Designing a minibinder against a putative bacterial pre-16S rRNA nuclease

Target sequence: MRFIGIDYGASKIGLASSETKIAEPLTVLRGNRLFERTVDLIKKYSPEMVVVGISENESGKQSREFARRLSKTTGIKTVLEDETLSTYEAQNLARLQNIGRRRRSKLEDAFAATIVLQSYLDKNV

Starting binder: SISVDDALIIGTVMNTLFVLAIRVAKRDGIKSDNVKELKEYAAILLRQIKELEKAKDPKEKERLKEELLKSIDEGFAVYLKVKEEIKNN

Every structure and binding effect we will look at comes from computation, not from measurement.

1. We begin with T16K, in the binder's first helix, where T16 hydrogen-bonds to the target's N92 and rests against its F111. This mutant is predicted to bind far more weakly, and no reliable bound structure emerges. A long, charged lysine probably fits poorly beside that aromatic ring. We keep the starting design.

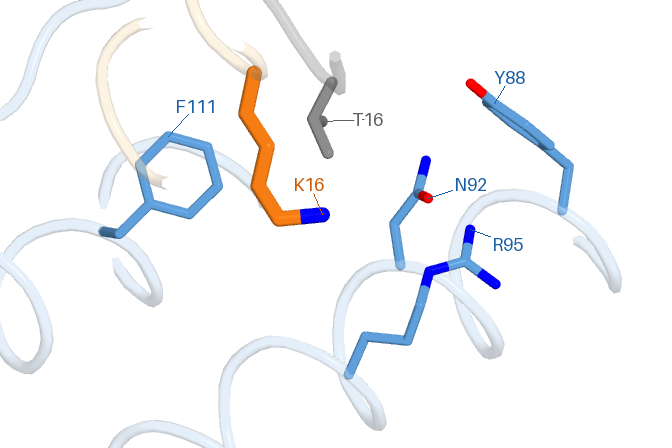
T16K near the target's Y88, N92, R95 and F111, with the old side chain gray, the new one orange and target residues blue. In every panel, a dashed line is a polar contact in that particular model; the discussion ignores those that don't recur across predictions.

2. Now take L17E with L46V. L17 lies against the target's E24 and P25, while L46, in the second helix, has no lasting contact. Predicted binding is essentially unchanged, so neither substitution is kept. E17 still touches the target's E24, and the contacts do not explain why these like charges are tolerated.

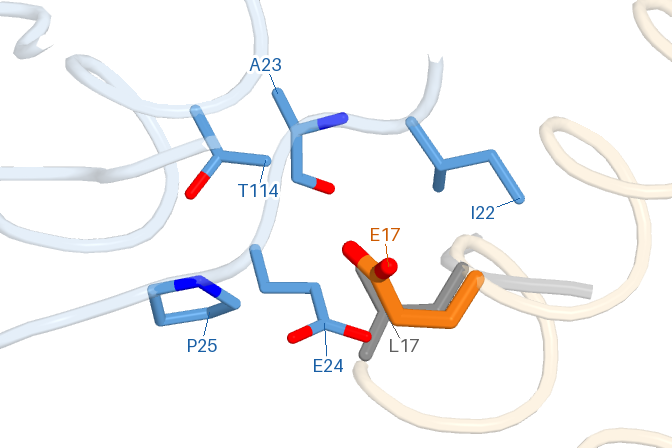
L17E near the target's E24 and P25.

3. This mutant pairs L8I with R27L. L8 touches the target's I99; R27 sits near its like-charged K21 and hydrogen-bonds to the backbone of its L121 and D122. The pair is predicted to impair binding, with no dependable placement of the binder, and is dropped. Leucine cannot make those side-chain hydrogen bonds, but the altered shape at position 8 could also be responsible.

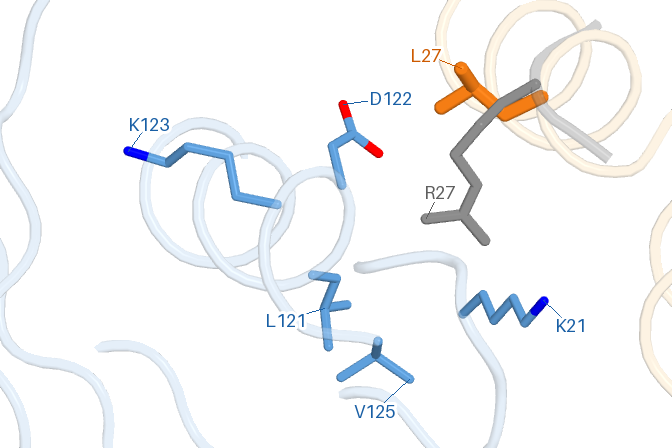
R27L near the target's K21, L121 and D122.

4. Next comes L20F, at a first-helix leucine that leans on the target's Q118. The mutant is predicted to bind much more tightly and becomes the best design so far. F20 reaches the target's I115 as well as Q118, and the binder's V13 now meets the target's F111. The broad ring seems to fill space that leucine leaves open.

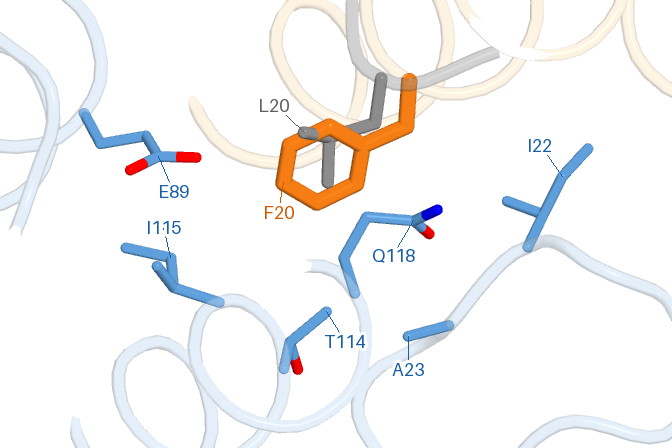
L20F near the target's I115 and Q118.

5. A43K and K70R lie in the second and third helices, and neither original residue holds on to the target. Together they are predicted to improve binding, so both are carried forward. The new side chains make no persistent contact either, so the interface does not account for this gain.

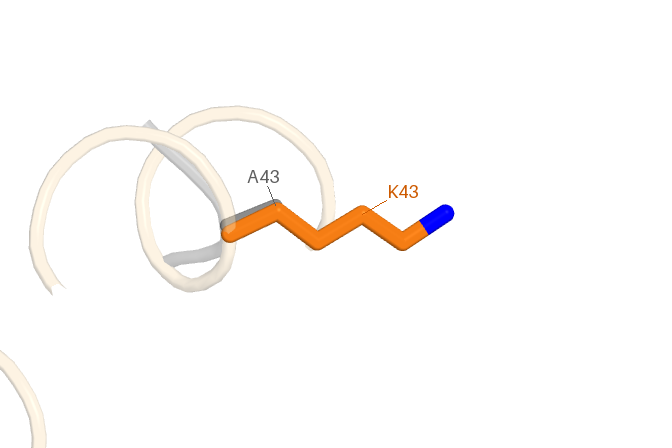
A43K, with no target residue close enough to be drawn.

6. Consider N15T with Y79I. N15 hydrogen-bonds to the target's Y88 and N92. Y79, on the third helix, covers the target's I22 and E24 and hydrogen-bonds to the latter. We get a mutant predicted to bind far more weakly, and set it aside. T15 only grazes the target's Y88, and I79 loses touch altogether. Hydrogen bonds vanish at two separate sites, and either loss could matter.

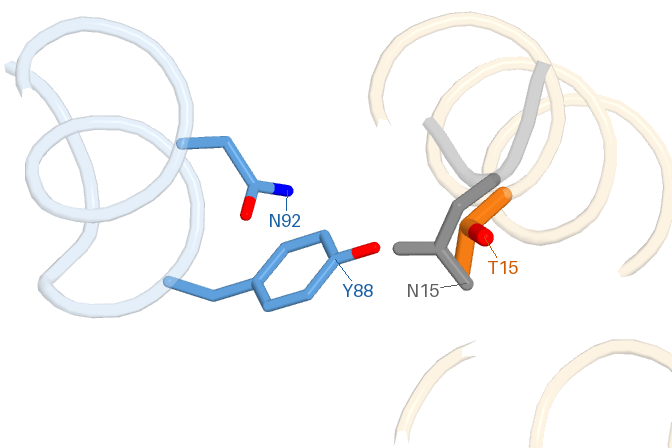
N15T near the target's Y88 and N92.

7. N15H changes that same partner of the target's Y88 and N92, this time alone. Predicted binding holds about level, and we stay with asparagine. H15 lies against the target's Y88 and still hydrogen-bonds to N92, so ring contact may make up for the bonds it gives up.

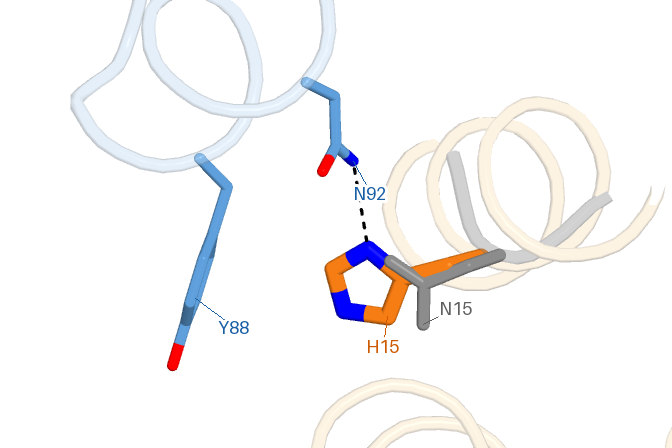
N15H near the target's Y88 and N92.

8. Here we combine T12I, V13T, N15D and K43A. On the target, T12 touches N92, R95 and L96, V13 touches P25 and F111, and N15 bonds to Y88 and N92; K43 has no regular partner. The mutant is predicted to bind about as well as the best design so far and is not adopted. I12 keeps the same neighbours, T13 makes only faint contact, and D15 retains its bonds to the target's Y88. Gains and losses may be cancelling.

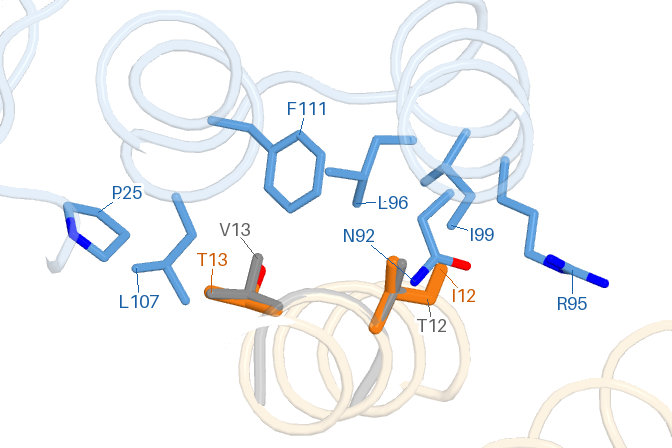
T12I and V13T near the target's P25, N92, R95, L96 and F111.

9. D28N and K83I each replace a charged residue. D28 forms a salt bridge with the target's K21, while K83 forms one with its E24 and touches its I22. These substitutions are predicted to impair binding severely and are discarded. N28 still hydrogen-bonds to the target's K21 and I83 still meets I22, but both salt bridges are gone. This suggests that complementary charge matters here, without telling us which bridge matters more.

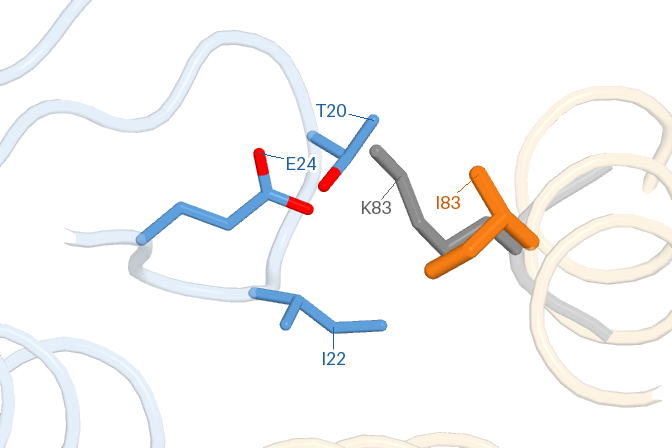
K83I near the target's T20, I22 and E24.

10. F20L restores leucine where the ring touches the target's I115 and Q118. The mutant is predicted to bind much more weakly, so phenylalanine stays. L20 reaches only Q118, and the binder's V13 comes away from the target's P25 and F111. We have now isolated this position in both directions, and the ring appears to help seat the neighbouring turns of helix too.

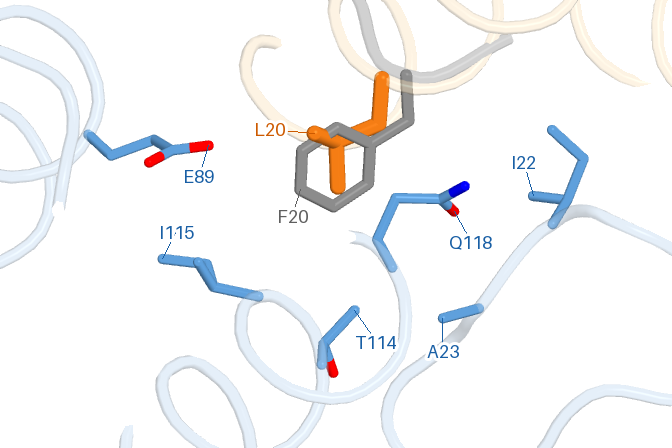
F20L near the target's I115 and Q118.

11. Take T16M with K83V. T16 hydrogen-bonds to the target's Y88 and N92 and touches its F111; K83 contacts its I22 and E24. The pair is predicted to impair binding sharply, and we leave it behind. M16 spreads over the target's Y88, E89, N92, F111 and I115 but loses the hydrogen bonds, while V83 gives up the salt bridge. Either could be responsible, but notice that touching more residues need not help.

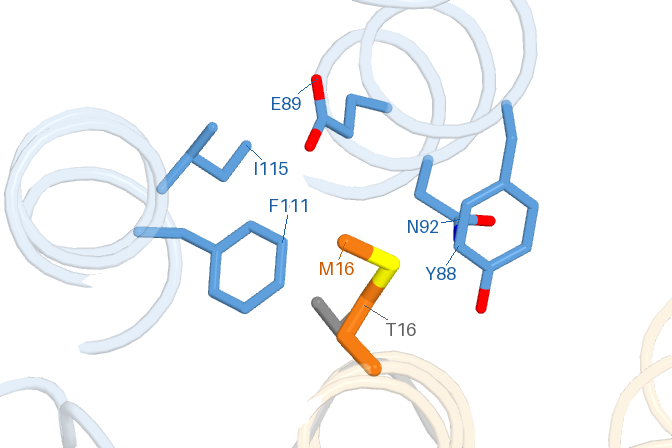
T16M near the target's Y88, E89, N92, F111 and I115.

12. This mutant carries D6E, L17Q, F20L and I86K. On the target, D6 pairs with R103, L17 touches E24 and P25, F20 touches I115 and Q118, and I86 touches I22. It is predicted to bind far more weakly, yields no trustworthy complex, and is rejected. F20L was very costly alone, so we learn little about the other three.

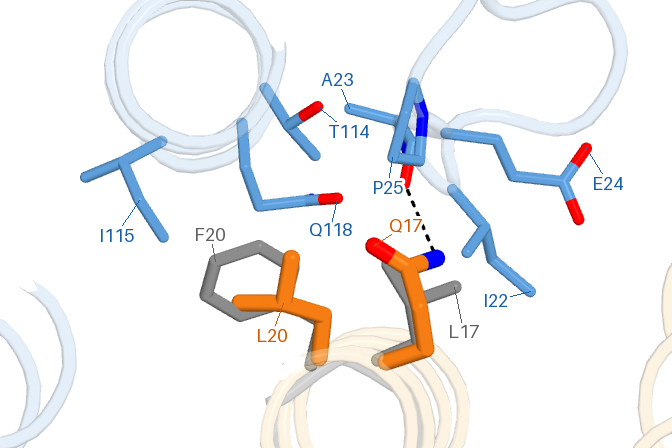
L17Q and F20L near the target's E24, P25, I115 and Q118.

13. Now M14L and L46E. M14 has no sustained contact, and L46 just brushes the target's R95. This mutant is predicted to bind more tightly and takes over as the best design so far. E46 forms a salt bridge with the target's R95, while L14 remains out of contact. The new charge pair is the likelier explanation, although neither substitution is tried alone.

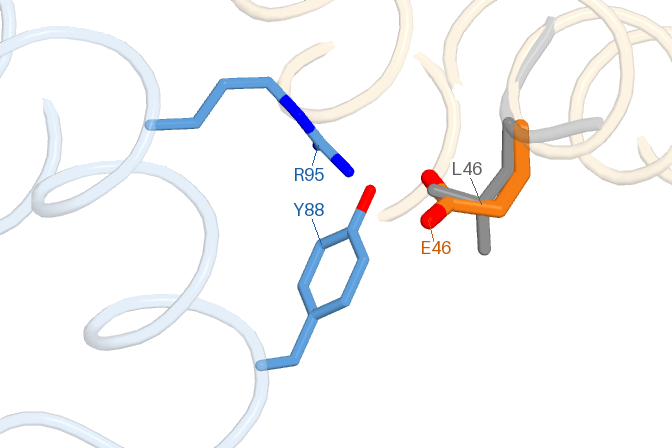
L46E near the target's Y88 and R95.

14. We turn to G11S, T12I, V19G and E84A. T12 sits against the target's N92, R95 and L96, and V19 against its Y88; G11 and E84 have no stable partners. The set is predicted to improve binding, and all four go forward. I12 keeps threonine's neighbours, G19 lets go of the target, and S11 and A84 make no lasting contact. The binder's F20 gains the target's I22 and E89, and its N15 regains a hydrogen bond to Y88. The helix may be settling more snugly, but no single substitution can take the credit.

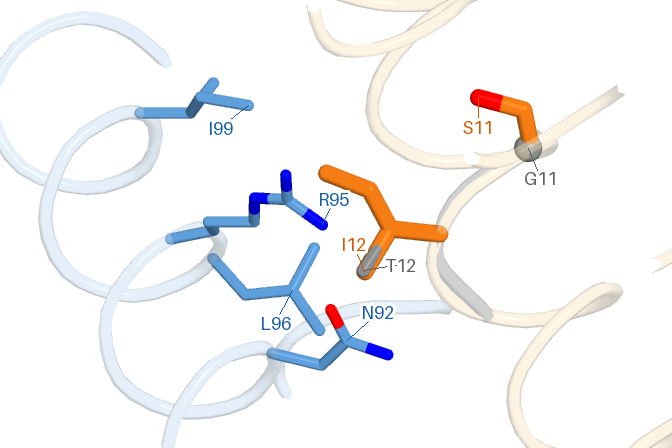
T12I and G11S near the target's N92, R95, L96 and I99.

15. I12Q comes with E46N. I12 touches the target's N92, R95 and L96, while E46 now hydrogen-bonds to its Y88 as well as pairing with R95. The mutant is predicted to bind more weakly and is not retained. Q12 loses the target's N92, and the shorter, neutral N46 drops out of contact. Losing the salt bridge or the nonpolar surface at position 12 could each explain it.

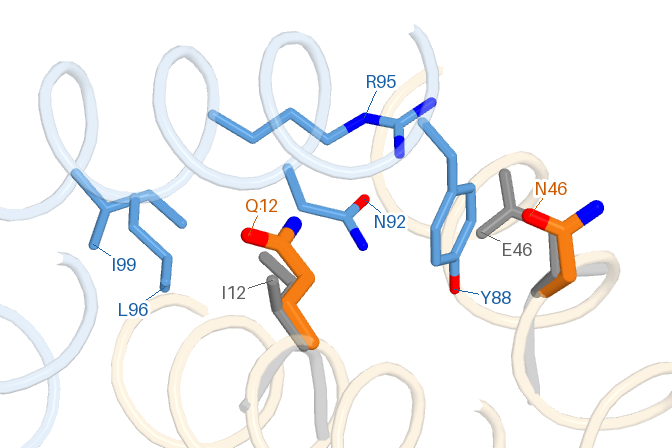
I12Q and E46N near the target's Y88, N92, R95 and L96.

16. Consider D6R, L17N, D28N and E46D. D6, D28 and E46 form salt bridges with the target's R103, K21 and R95, respectively, and L17 rests on its E24 and P25. Together the substitutions are predicted to impair binding greatly, so none survives. N17 hydrogen-bonds to the backbone of the target's A23, but those salt bridges all disappear: R6 reverses its charge, N28 is neutral, and D46 seems too short. Their combined loss is a plausible cause.

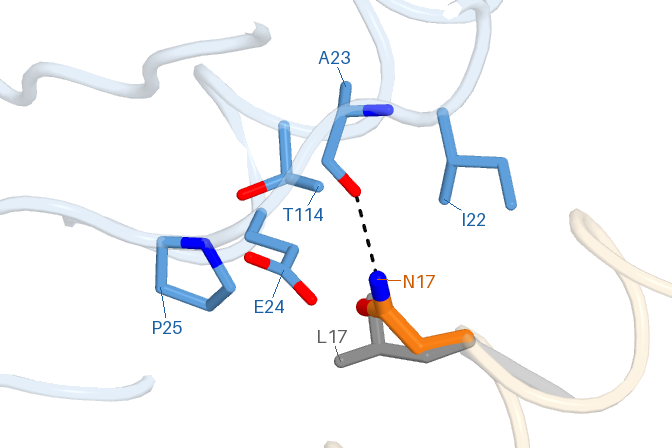
L17N near the target's A23, E24 and P25.

17. I9A and F20I both sit on the first helix. I9 nestles among the target's L96, I99, S105 and L107, and F20 touches its I22, E89 and Q118. This mutant is predicted to bind much more weakly, and we pass over it. A9 touches only the target's E108, I20 loses E89, and the binder's D5 and D6 lose their salt bridges. Shrinking two nonpolar anchors probably loosens the whole helix.

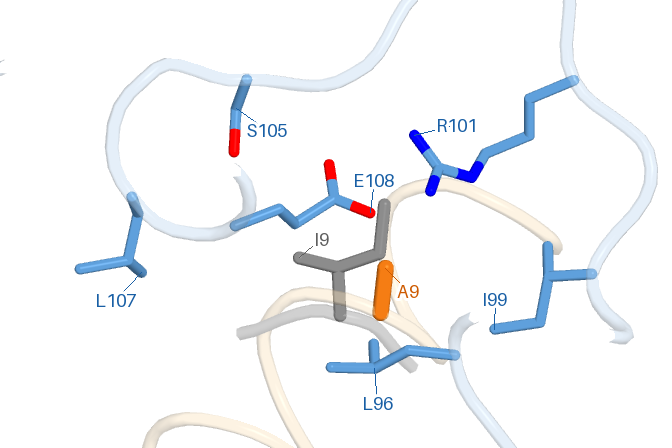
I9A near the target's L96, I99, S105, L107 and E108.

18. A21Q alters an alanine that only skims the target's I22. There is no appreciable change in predicted binding, so alanine remains. Q21 now rests on the target's I22, but the binder's Y79 loses its contact there, perhaps just trading one contact for another.

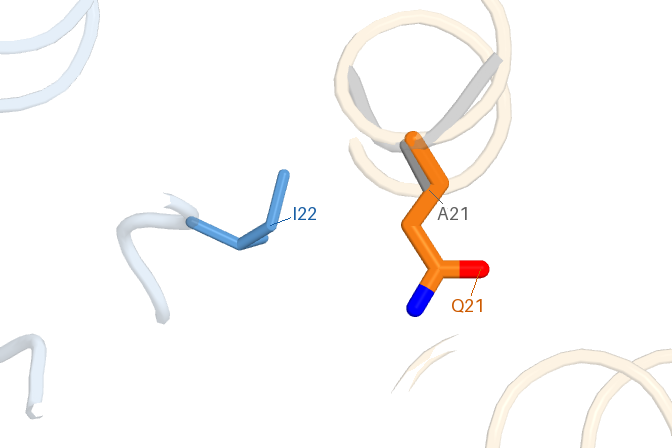
A21Q near the target's I22.

19. Now I9L with I12P. I9 touches the target's L96, I99, S105 and L107, and I12 its N92, R95 and L96. The pair is predicted to impair binding and is not kept. L9 preserves isoleucine's partners, whereas P12 loses the target's L96, and the binder's R23 loses its bridge to E89. Proline lacks the backbone hydrogen a helix needs, which makes it the likelier cause, though it is not isolated.

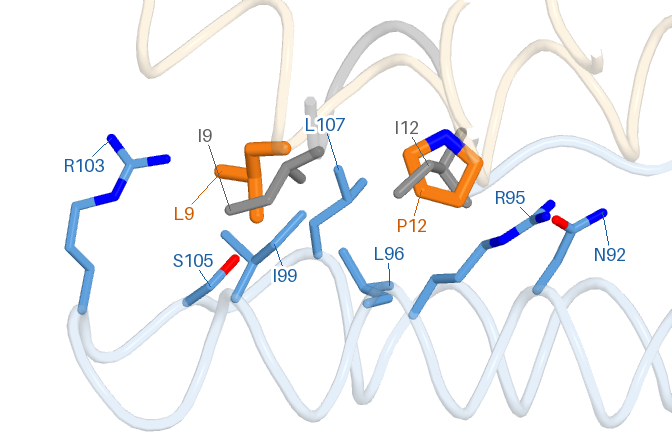
I9L and I12P near the target's N92, R95, L96, I99, S105 and L107.

The best design overall is mutant 14, which carries G11S, T12I, M14L, V19G, L20F, A43K, L46E, K70R and E84A. It is predicted to bind far more tightly than the starting design, and its interface is modelled with confidence.

Final binder: SISVDDALIISIVLNTLFGFAIRVAKRDGIKSDNVKELKEYAKILERQIKELEKAKDPKEKERLKEELLRSIDEGFAVYLKVKAEIKNN

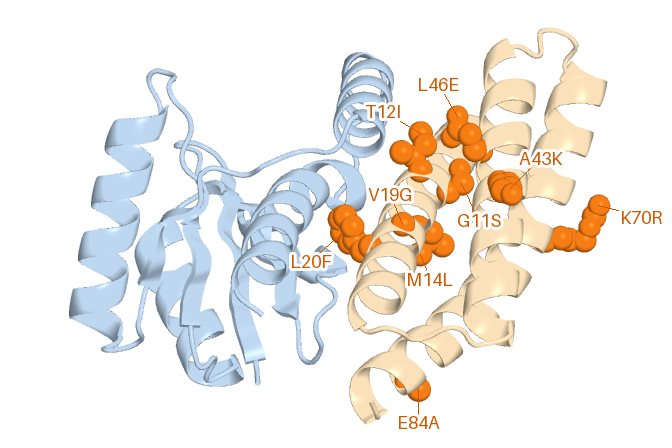
The final complex, with the target pale blue, the binder pale orange and side chains that differ from the start as orange spheres.

So what does this target want? The predictions favor a first helix with nonpolar anchors. The clearest is phenylalanine at binder position 20, beside the target's Q118. The binder's I9, I12 and V13 cover the patch around the target's L96, and a small hydrogen-bonding threonine at 16 suits the target's N92 and F111. Position 15 accepts asparagine or histidine beside the target's Y88, and position 21 tolerates glutamine.

Around that core, the predictions favor complementary charges, though this evidence comes from combined substitutions. The binder's D6, D28 and E46 meet the target's R103, K21 and R95, while its K83 and Y79 engage the target's E24. Its D5 and R23 also hold salt bridges, but are never varied.

The predictions argue most directly against leucine at binder position 20 and lysine at 16. More tentatively, they disfavor shrinking I9 or Y79, putting proline inside the first helix, shortening E46, and neutralizing or reversing the paired charges.